Designing an antibody against a DUF6941 family protein

The site on this DUF6941 family protein from Micrococcus luteus posed a mixed chemical problem. It consisted mostly of strands, with greasy side chains lying among charged ones and backbone groups that lose contact with water when covered. Nothing here was measured: the structures were computed, and every judgment of binding was drawn from them.

Target sequence: MENSSPQEPVLDYAFLAEYARVEGNSLTAVGASFTLLEVPSLPLSTTIYVAGRFRAPEHGDPFAVTVTAGKADDEAAISMSATFDPKTAMHPYRDRVGITFAVGLPVQLATTGLKQISILIDDQPARDLYFEVMGPDAAAE

Starting antibody Fv: VH: EVHLLESGGNLVQPGGSLRLSCAASGFTFSDSFMSWVRQAPGKGLEWVSGVSTGDKFKDYADAVKGRFTITRDNSKNTLYLQMNSLRAEDTAIYYCAKGEGTFQSLEGMSWGQGTLVTVSS VL: DIQMTQSPSSLSASVGDRVTITCQASQDVYGGLAWYQQKPGKAPELRIYDADRLETGVPSRFSGSGSGTDFTFTISSLQPEDIATYYCQQLRQIPYTFGPGTKVDIK

Folding the sequences together gives this model.
Amino acid sequence: MENSSPQEPVLDYAFLAEYARVEGNSLTAVGASFTLLEVPSLPLSTTIYVAGRFRAPEHGDPFAVTVTAGKADDEAAISMSATFDPKTAMHPYRDRVGITFAVGLPVQLATTGLKQISILIDDQPARDLYFEVMGPDAAAE
Amino acid sequence: EVHLLESGGNLVQPGGSLRLSCAASGFTFSDSFMSWVRQAPGKGLEWVSGVSTGDKFKDYADAVKGRFTITRDNSKNTLYLQMNSLRAEDTAIYYCAKGEGTFQSLEGMSWGQGTLVTVSS
Amino acid sequence: DIQMTQSPSSLSASVGDRVTITCQASQDVYGGLAWYQQKPGKAPELRIYDADRLETGVPSRFSGSGSGTDFTFTISSLQPEDIATYYCQQLRQIPYTFGPGTKVDIK
């Protein structure tokens, strides 16, 4: 599938973390790639990080990224967006530029169960990430 | 250069209402997490409320929940705080604050100069 | 809520002295901590973000360190223009609470 979309930005990888930040051209992450969040009580307001790397054509057009949380049985999704410009990111990665990112999402967890975080590039789905919330379910009633 | 200008602070009686505005320029407003922070006379800083870039995720400090409503109008680059059922303890300078960070993450805040709200009989 | 404390509540030092302020969080905030300077009658100004990163245009005499629950703000050589109250703020969890502040004066 190497040449199917050479001119479009793509998500190289992404993961959930308890904390993440970009340092130069790399990531520092704590509790990276978690799929389970044990909580002492609900509801809980906290920050969940999404971290990873985009690949974009060298000198390509700016692109928009949206990260959405709260998909599972919530009536409204939390949405955060940014515009990335490959022309200002000089991190070479196999004939393209790599754009390392880390975003802290403020979330409110109301119930236990499966939760979803979605990543979109230019309004097109790029990745869904999932985690399970476990612990006391004081708000589920 | 980031510019935040708050307005709408006034003297009101307990139980009254006010609407604060914050005019923003010098940055892409629609890409920024926005907050209100207050400071009572001679006291420290207290975070009041915040709103995501899409005007969907909103949260409030317990002291104001149910009485204050944060909104934003990205077409006018303006943040609002509707304050109802005001109490004497709401007396403070109210600052508009822009989240700082590489991807809308809150790594810190840039501040306007504030607007004074006085709640007194 | 995450409770934030600061020490000392106030201090006086001479020009050129090293000044150290500490901040503690009641639970792990990882690196999600900022330091602000507030001069009398003015809005707060960001000095350190993400625990140890210097905001653009801030003099190099300012620095931050720490992670988790214990954080330190340092002015390596105090200057007259550094008279202010300094606040830490955690940005891990809403409400994004502030420390009570540390007032710094010149002897």
């Amino acid at each position: 599938m190497e040449n199917s979309s050479p001119q479009e930005p793509v998500l190289d990888y992404a993961f959930l973390a308890e904390y993440a930040r970009v340092e130069g051209n790399s990531l520092t992450a704590v509790g990276a790639s978690f799929t389970l969040l044990e909580v002492p009580s609900l509801p809980l307001s906290t920050t969940i990080y999404v971290a990873g790397r985009f690949r974009a054509p060298e000198h390509g057009d700016p692109f928009a990224v949206t990260v959405t949380a709260g998909k599972a049985d919530d009536e409204a999704a939390i949405s955060m967006s940014a515009t990335f410009d490959p022309k200002t990111a000089m991190h070479p990665y196999r004939d393209r530029v790599g754009i390392t990112f880390a975003v802290g999402l403020p979330v409110q967890l109301a119930t236990t169960g499966l939760k979803q975080i979605s990543i979109l590039i230019d309004d097109q789905p790029a990745r869904d990430l999932y985690f399970e919330v476990m612990g006391p379910d004081a708000a589920a009633e | 250069e980031v510019h935040l200008l708050e307005s709408g602070g006034n003297l009101v009686q307990p139980g009254g209402s006010l609407r604060l505005s914050c005019a923003a320029s010098g940055f892409t407003f629609s890409d920024s997490f926005m907050s209100w922070v207050r400071q009572a006379p001679g006291k420290g800083l207290e975070w009041v409320s915040g709103v995501s870039t899409g005007d969907k995720f909103k949260d409030y400090a317990d002291a104001v929940k149910g009485r204050f409503t944060i909104t934003r109008d990205n077409s006018k680059n303006t943040l609002y705080l509707q304050m109802n059922s005001l109490r004497a303890e709401d007396t403070a300078i109210y600052y508009c604050a822009k989240g700082e960070g590489t991807f809308q993450s809150l790594e810190g805040m840039s501040w306007g100069q504030g607007t004074l709200v006085t709640v007194s009989s | 809520d995450i409770q934030m404390t600061q020490s000392p509540s106030s201090l006086s030092a001479s020009v050129g002295d090293r000044v150290t302020i500490t901040c503690q969080a009641s639970q792990d905030v990882y690196g999600g901590l900022a330091w602000y300077q507030q001069k009398p009658g003015k809005a707060p100004e960001l000095r350190i973000y993400d625990a140890d990163r210097l905001e653009t245009g801030v003099p190099s005499r300012f620095s931050g360190s720490g992670s988790g629950t214990d954080f330190t703000f340092t002015i390596s050589s105090l200057q007259p223009e550094d008279i202010a109250t300094y606040y830490c703020q955690q940005l891990r969890q809403i409400p994004y609470t502030f420390g009570p502040g540390t007032k710094v004066d010149i002897k």

H: and L: mark the antibody's heavy and light chains, each numbered sequentially; unprefixed residues belong to the target. Each variant was compared with the working design, the best so far.

The first variant was H:Gln104Arg + L:Tyr30Leu. The glutamine grazed Met80, while the tyrosine lay against Glu18, Tyr19 and Val30 and hydrogen-bonded to Glu18. Predicted binding was far weaker. No reliable pose emerged, so neither the loss of the ring nor the added charge could be singled out.

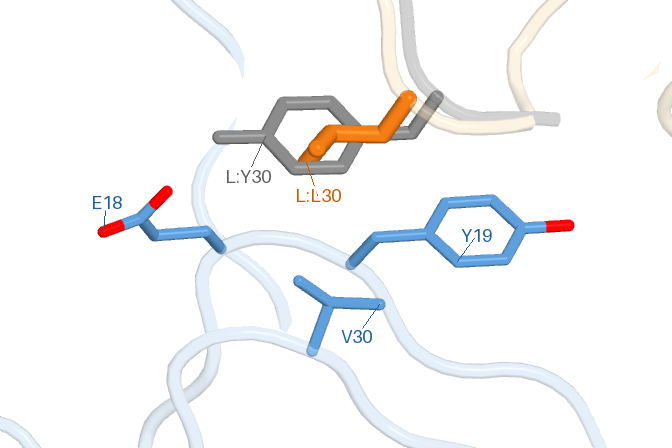
L:Tyr30Leu beside Glu18, Tyr19 and Val30, with the old side chain gray, the new one orange and target residues blue. Each close-up shows one of several predicted models, with close polar atoms joined by dashes; the text goes by what most predictions agree on, which may be fewer bonds.

H:Phe103Ser replaced a CDR-H3 ring nestled among Val65, Val67, Ser81, Ala82, Phe84, Phe101 and Val103. Computed binding went down. Serine only brushed Ala82, and H:Thr53 lost its bond to the Ser79 backbone. A small polar side chain probably left this hydrophobic pocket unfilled.

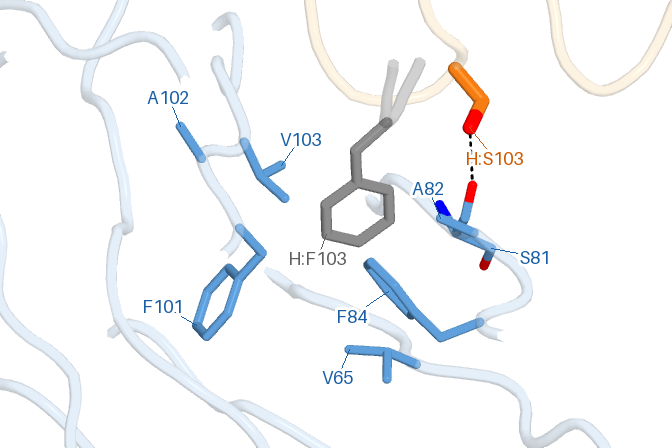
H:Phe103Ser among Val65, Ala82, Phe84 and Phe101.

H:Gly54Asn + H:Phe57Gln altered CDR-H2, where the glycine skimmed Ser79 and the phenylalanine covered Ile78, Pro106 and Val107. Predicted affinity was higher, and this became the working design. Asparagine hydrogen-bonded to the Ala77 backbone, glutamine rested on Ile78 and Gln108, and H:Asp59 gained a bond to Gln108. Amides, which both donate and accept hydrogen bonds, seemed to suit this edge, though their separate contributions were unknown.

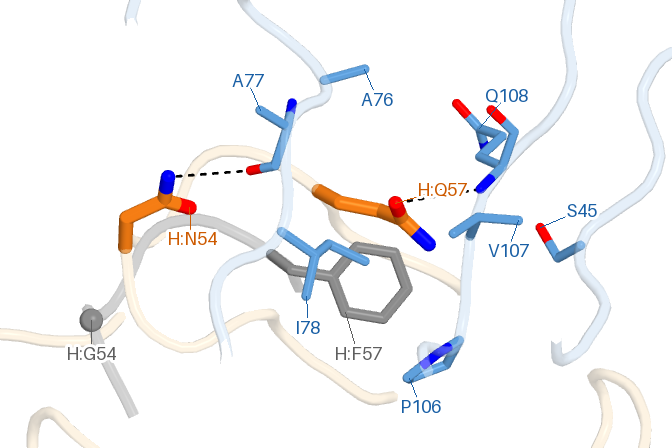
H:Gly54Asn + H:Phe57Gln near Ala77, Ile78 and Gln108.

In H:Thr53Ile + H:Asn54Ile, the outgoing residues had bonded to the backbones of Ser79 and Ala77, respectively. The pair gave weaker predicted binding. H:Ile53 leaned on Ser79 and Met80, but H:Ile54 found no lasting partner. Hydrocarbon side chains cannot satisfy polar backbone groups, which likely explained the loss.

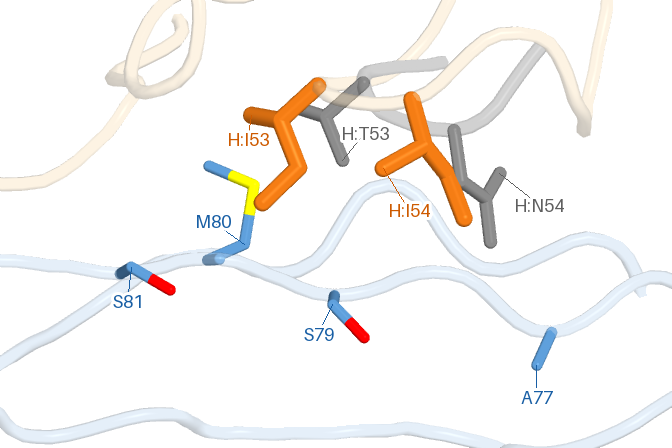
H:Thr53Ile + H:Asn54Ile near Ala77, Ser79 and Met80.

H:Thr102Asp + L:Gly31Pro changed residues in light contact with Ala102 and Tyr19, respectively. Computed binding went down sharply, and the antibody could not be placed with confidence. Aspartate is costly to bury and proline restricts a loop, but no contacts were available to test either explanation.

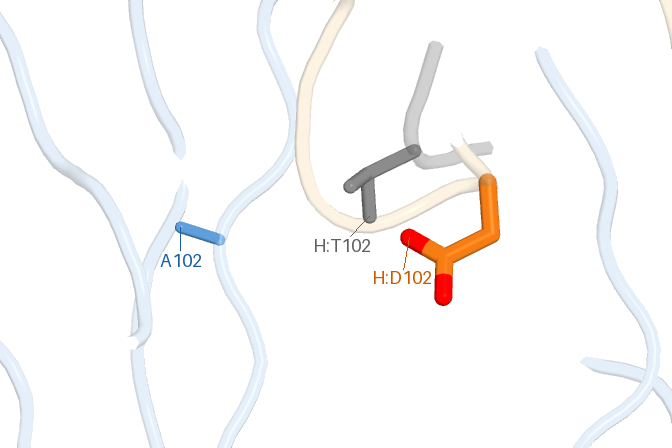
H:Thr102Asp beside Ala102.

Next came H:Ser105Phe + L:Arg92Trp. The serine sat against Met80; the arginine hydrogen-bonded to the backbones of Glu18 and Thr47. Predicted affinity was lower. Phenylalanine reached Met80, Gly104 and Pro106, and tryptophan lay on Thr47 and Tyr49, but the Glu18 bond disappeared. H:Phe33 also left Pro106, and H:Phe103 left Met80. The new rings may have disrupted more than they added.

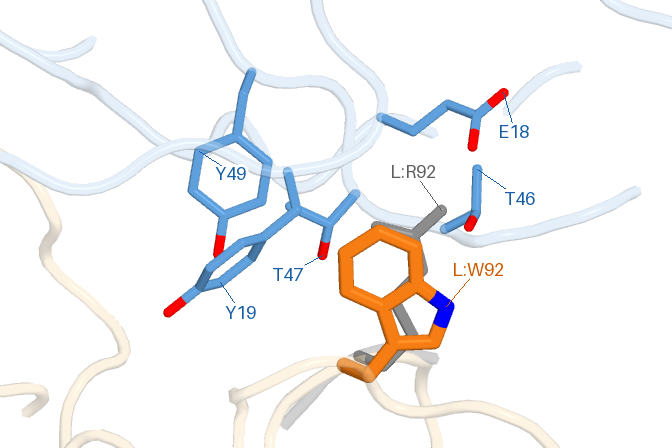
L:Arg92Trp near Glu18, Thr47 and Tyr49.

H:Ser105Trp + L:Ile94Lys replaced the same serine and an isoleucine that touched Ser45 and paired with its backbone. Predicted binding was essentially unchanged, so the working design stayed. Tryptophan covered Met80 and Pro106, while lysine kept both Ser45 interactions, as a backbone bond can survive a side-chain swap. Bulk at H:105 was apparently tolerable.

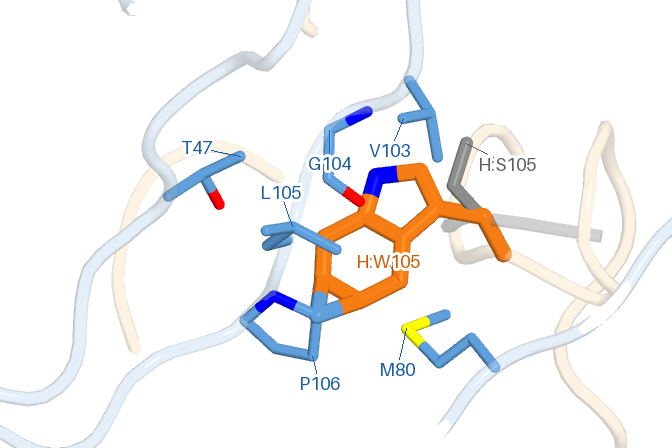
H:Ser105Trp near Met80 and Pro106.

L:Arg92Glu reversed the charge of the residue bonded to the Glu18 and Thr47 backbones. Predicted affinity was much lower. Glutamate kept its main-chain bonds to Thr47 and gained a bond to Thr46, but lost Glu18. Repulsion from that acidic target residue was a plausible cause.

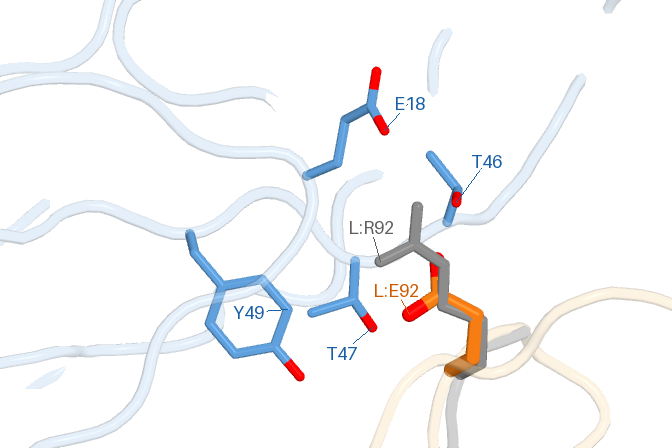
L:Arg92Glu near Glu18, Thr46 and Thr47.

H:Gly101Ile added a side chain where glycine had made no persistent contact. Computed binding went up, and the replacement was kept. Isoleucine settled against Met80 and Pro106, while H:Phe103 and H:Gln104 gained backbone bonds to Ala102 and Val22, respectively. Covering a hydrophobic patch, and perhaps steadying the loop, seemed to outweigh losses that included the L:Tyr30 bond to Glu18.

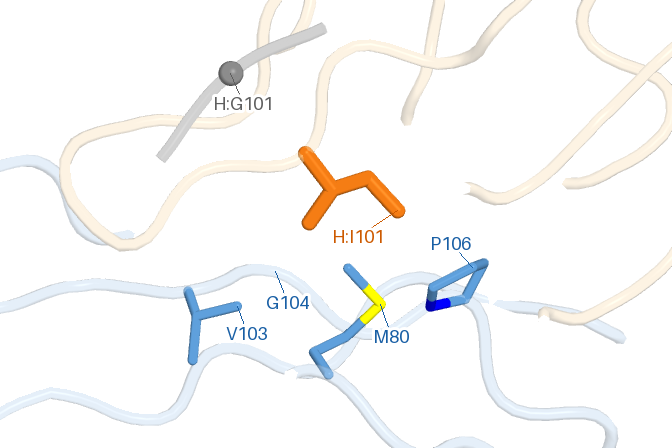
H:Gly101Ile near Met80 and Pro106.

L:Arg53Glu replaced an arginine that pressed against the similarly charged Arg21 and bonded to the Val22 backbone. Predicted affinity stayed about level, and the arginine remained. Glutamate lost those contacts and lay near Glu23, apparently exchanging one repulsion for another.

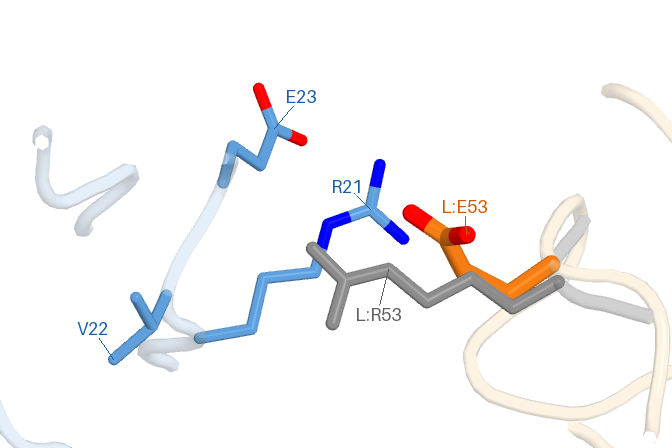
L:Arg53Glu near Arg21, Val22 and Glu23.

H:Phe103Arg + L:Tyr30Ala replaced both the ring in the pocket and the ring over Glu18, Tyr19 and Val30. Predicted binding was much weaker. Arginine retained only Phe84, alanine only Tyr19, and H:Gln104 lost its bond to Val22. A charge in a greasy pocket and a shrunken light-chain contact could each have contributed.

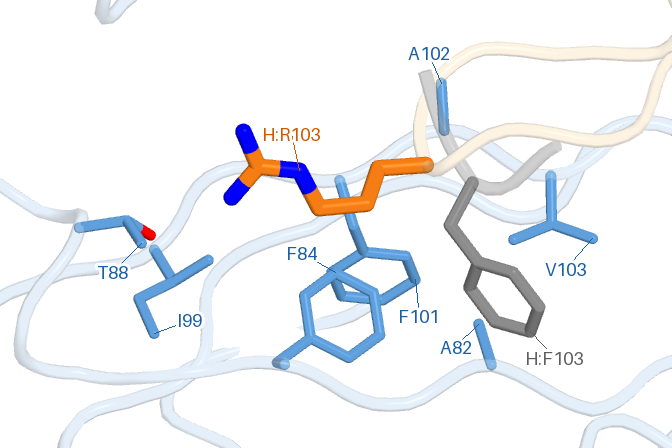
H:Phe103Arg near Ala82, Phe84 and Phe101.

With H:Thr53Arg + H:Ser105Phe, the threonine had bonded to the Ser79 backbone, and the serine by then only grazed Ala102. Computed binding went down. Arginine merely skimmed Ala77 and Ser79, phenylalanine added no packing, and H:Gln104 again lost its Val22 bond. Both variants lacking H:Thr53 hinted that its short hydroxyl side chain mattered, though neither isolated it.

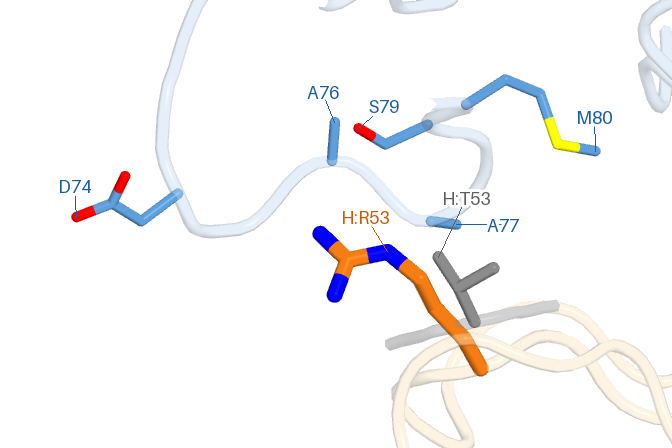
H:Thr53Arg near Ala77 and Ser79.

L:Arg92Lys + L:Tyr96Trp altered CDR-L3. The arginine now formed a salt bridge with Glu18 alongside its backbone bonds; the tyrosine lightly touched Thr47 and Pro106. Predicted binding was stronger, making this the working design. Lysine preserved those interactions and added a main-chain bond to Thr46, tryptophan rested on Pro106, and H:Ser105 paired with the Ala102 backbone. Keeping the charge while enlarging the ring may have improved the fit, but the credit could not be divided.

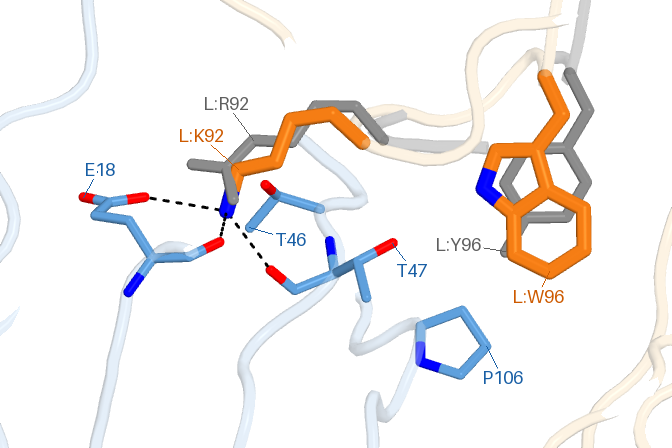
L:Arg92Lys + L:Tyr96Trp near Glu18, Thr46, Thr47 and Pro106.

H:Phe103Ile + H:Leu106Ile replaced the pocket ring and a leucine that brushed Thr47 and Tyr49. Predicted affinity was lower. H:Ile103 stayed in the pocket and touched Val103 but missed Val67, Met80 and Ser81, while H:Ile106 met Tyr49 and Gly104. H:Ser52 and H:Thr53 also lost contacts with Ala77. Hydrophobicity without the ring's reach was perhaps insufficient, although the second replacement clouded that inference.

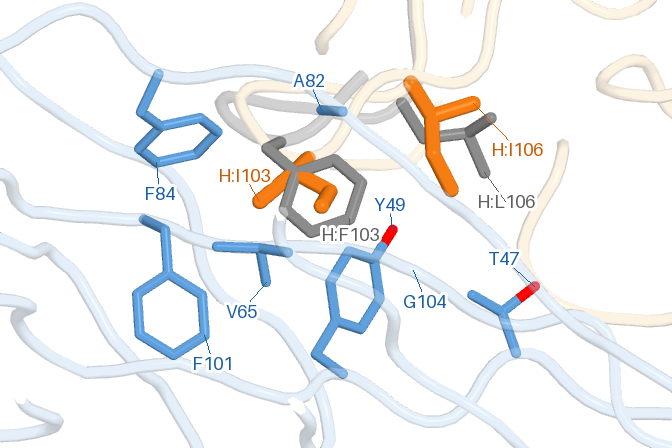
H:Phe103Ile + H:Leu106Ile near Tyr49, Val65, Phe84 and Phe101.

The best design carried H:Gly54Asn + H:Phe57Gln + H:Gly101Ile + L:Arg92Lys + L:Tyr96Trp. Its modelled interface was confident, and its predicted binding was far stronger than at the start.

Final sequence: VH: EVHLLESGGNLVQPGGSLRLSCAASGFTFSDSFMSWVRQAPGKGLEWVSGVSTNDKQKDYADAVKGRFTITRDNSKNTLYLQMNSLRAEDTAIYYCAKGEITFQSLEGMSWGQGTLVTVSS VL: DIQMTQSPSSLSASVGDRVTITCQASQDVYGGLAWYQQKPGKAPELRIYDADRLETGVPSRFSGSGSGTDFTFTISSLQPEDIATYYCQQLKQIPWTFGPGTKVDIK

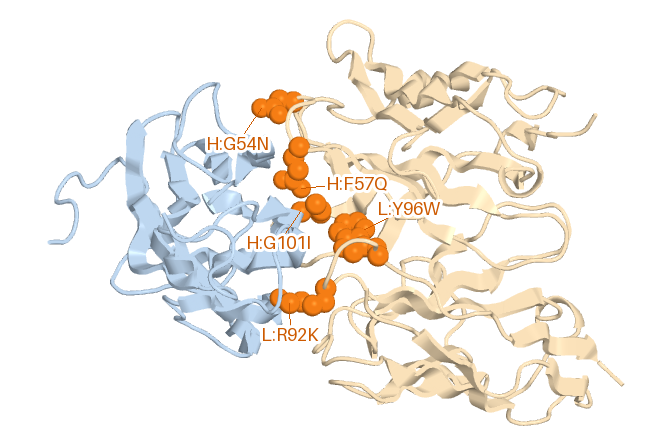
The whole final complex, with the target pale blue, the antibody pale orange and side chains differing from the start as orange spheres.

For this target, the predictions favored phenylalanine at H:103, filling the pocket around Val65, Phe84 and Phe101, and a hydrophobic side chain at H:101 over Met80 and Pro106. They also favored a positive charge at L:92 beside Glu18, with CDR-L3 bonding to the target from Ser45 to Thr47. On evidence from paired replacements, they preferred polar residues at H:53, H:54 and H:57, tyrosine at L:30 and tryptophan at L:96. The things to avoid were a smaller or charged residue in the pocket, an acid at L:92, and trading hydrogen bonds to the target's backbone for greasy bulk.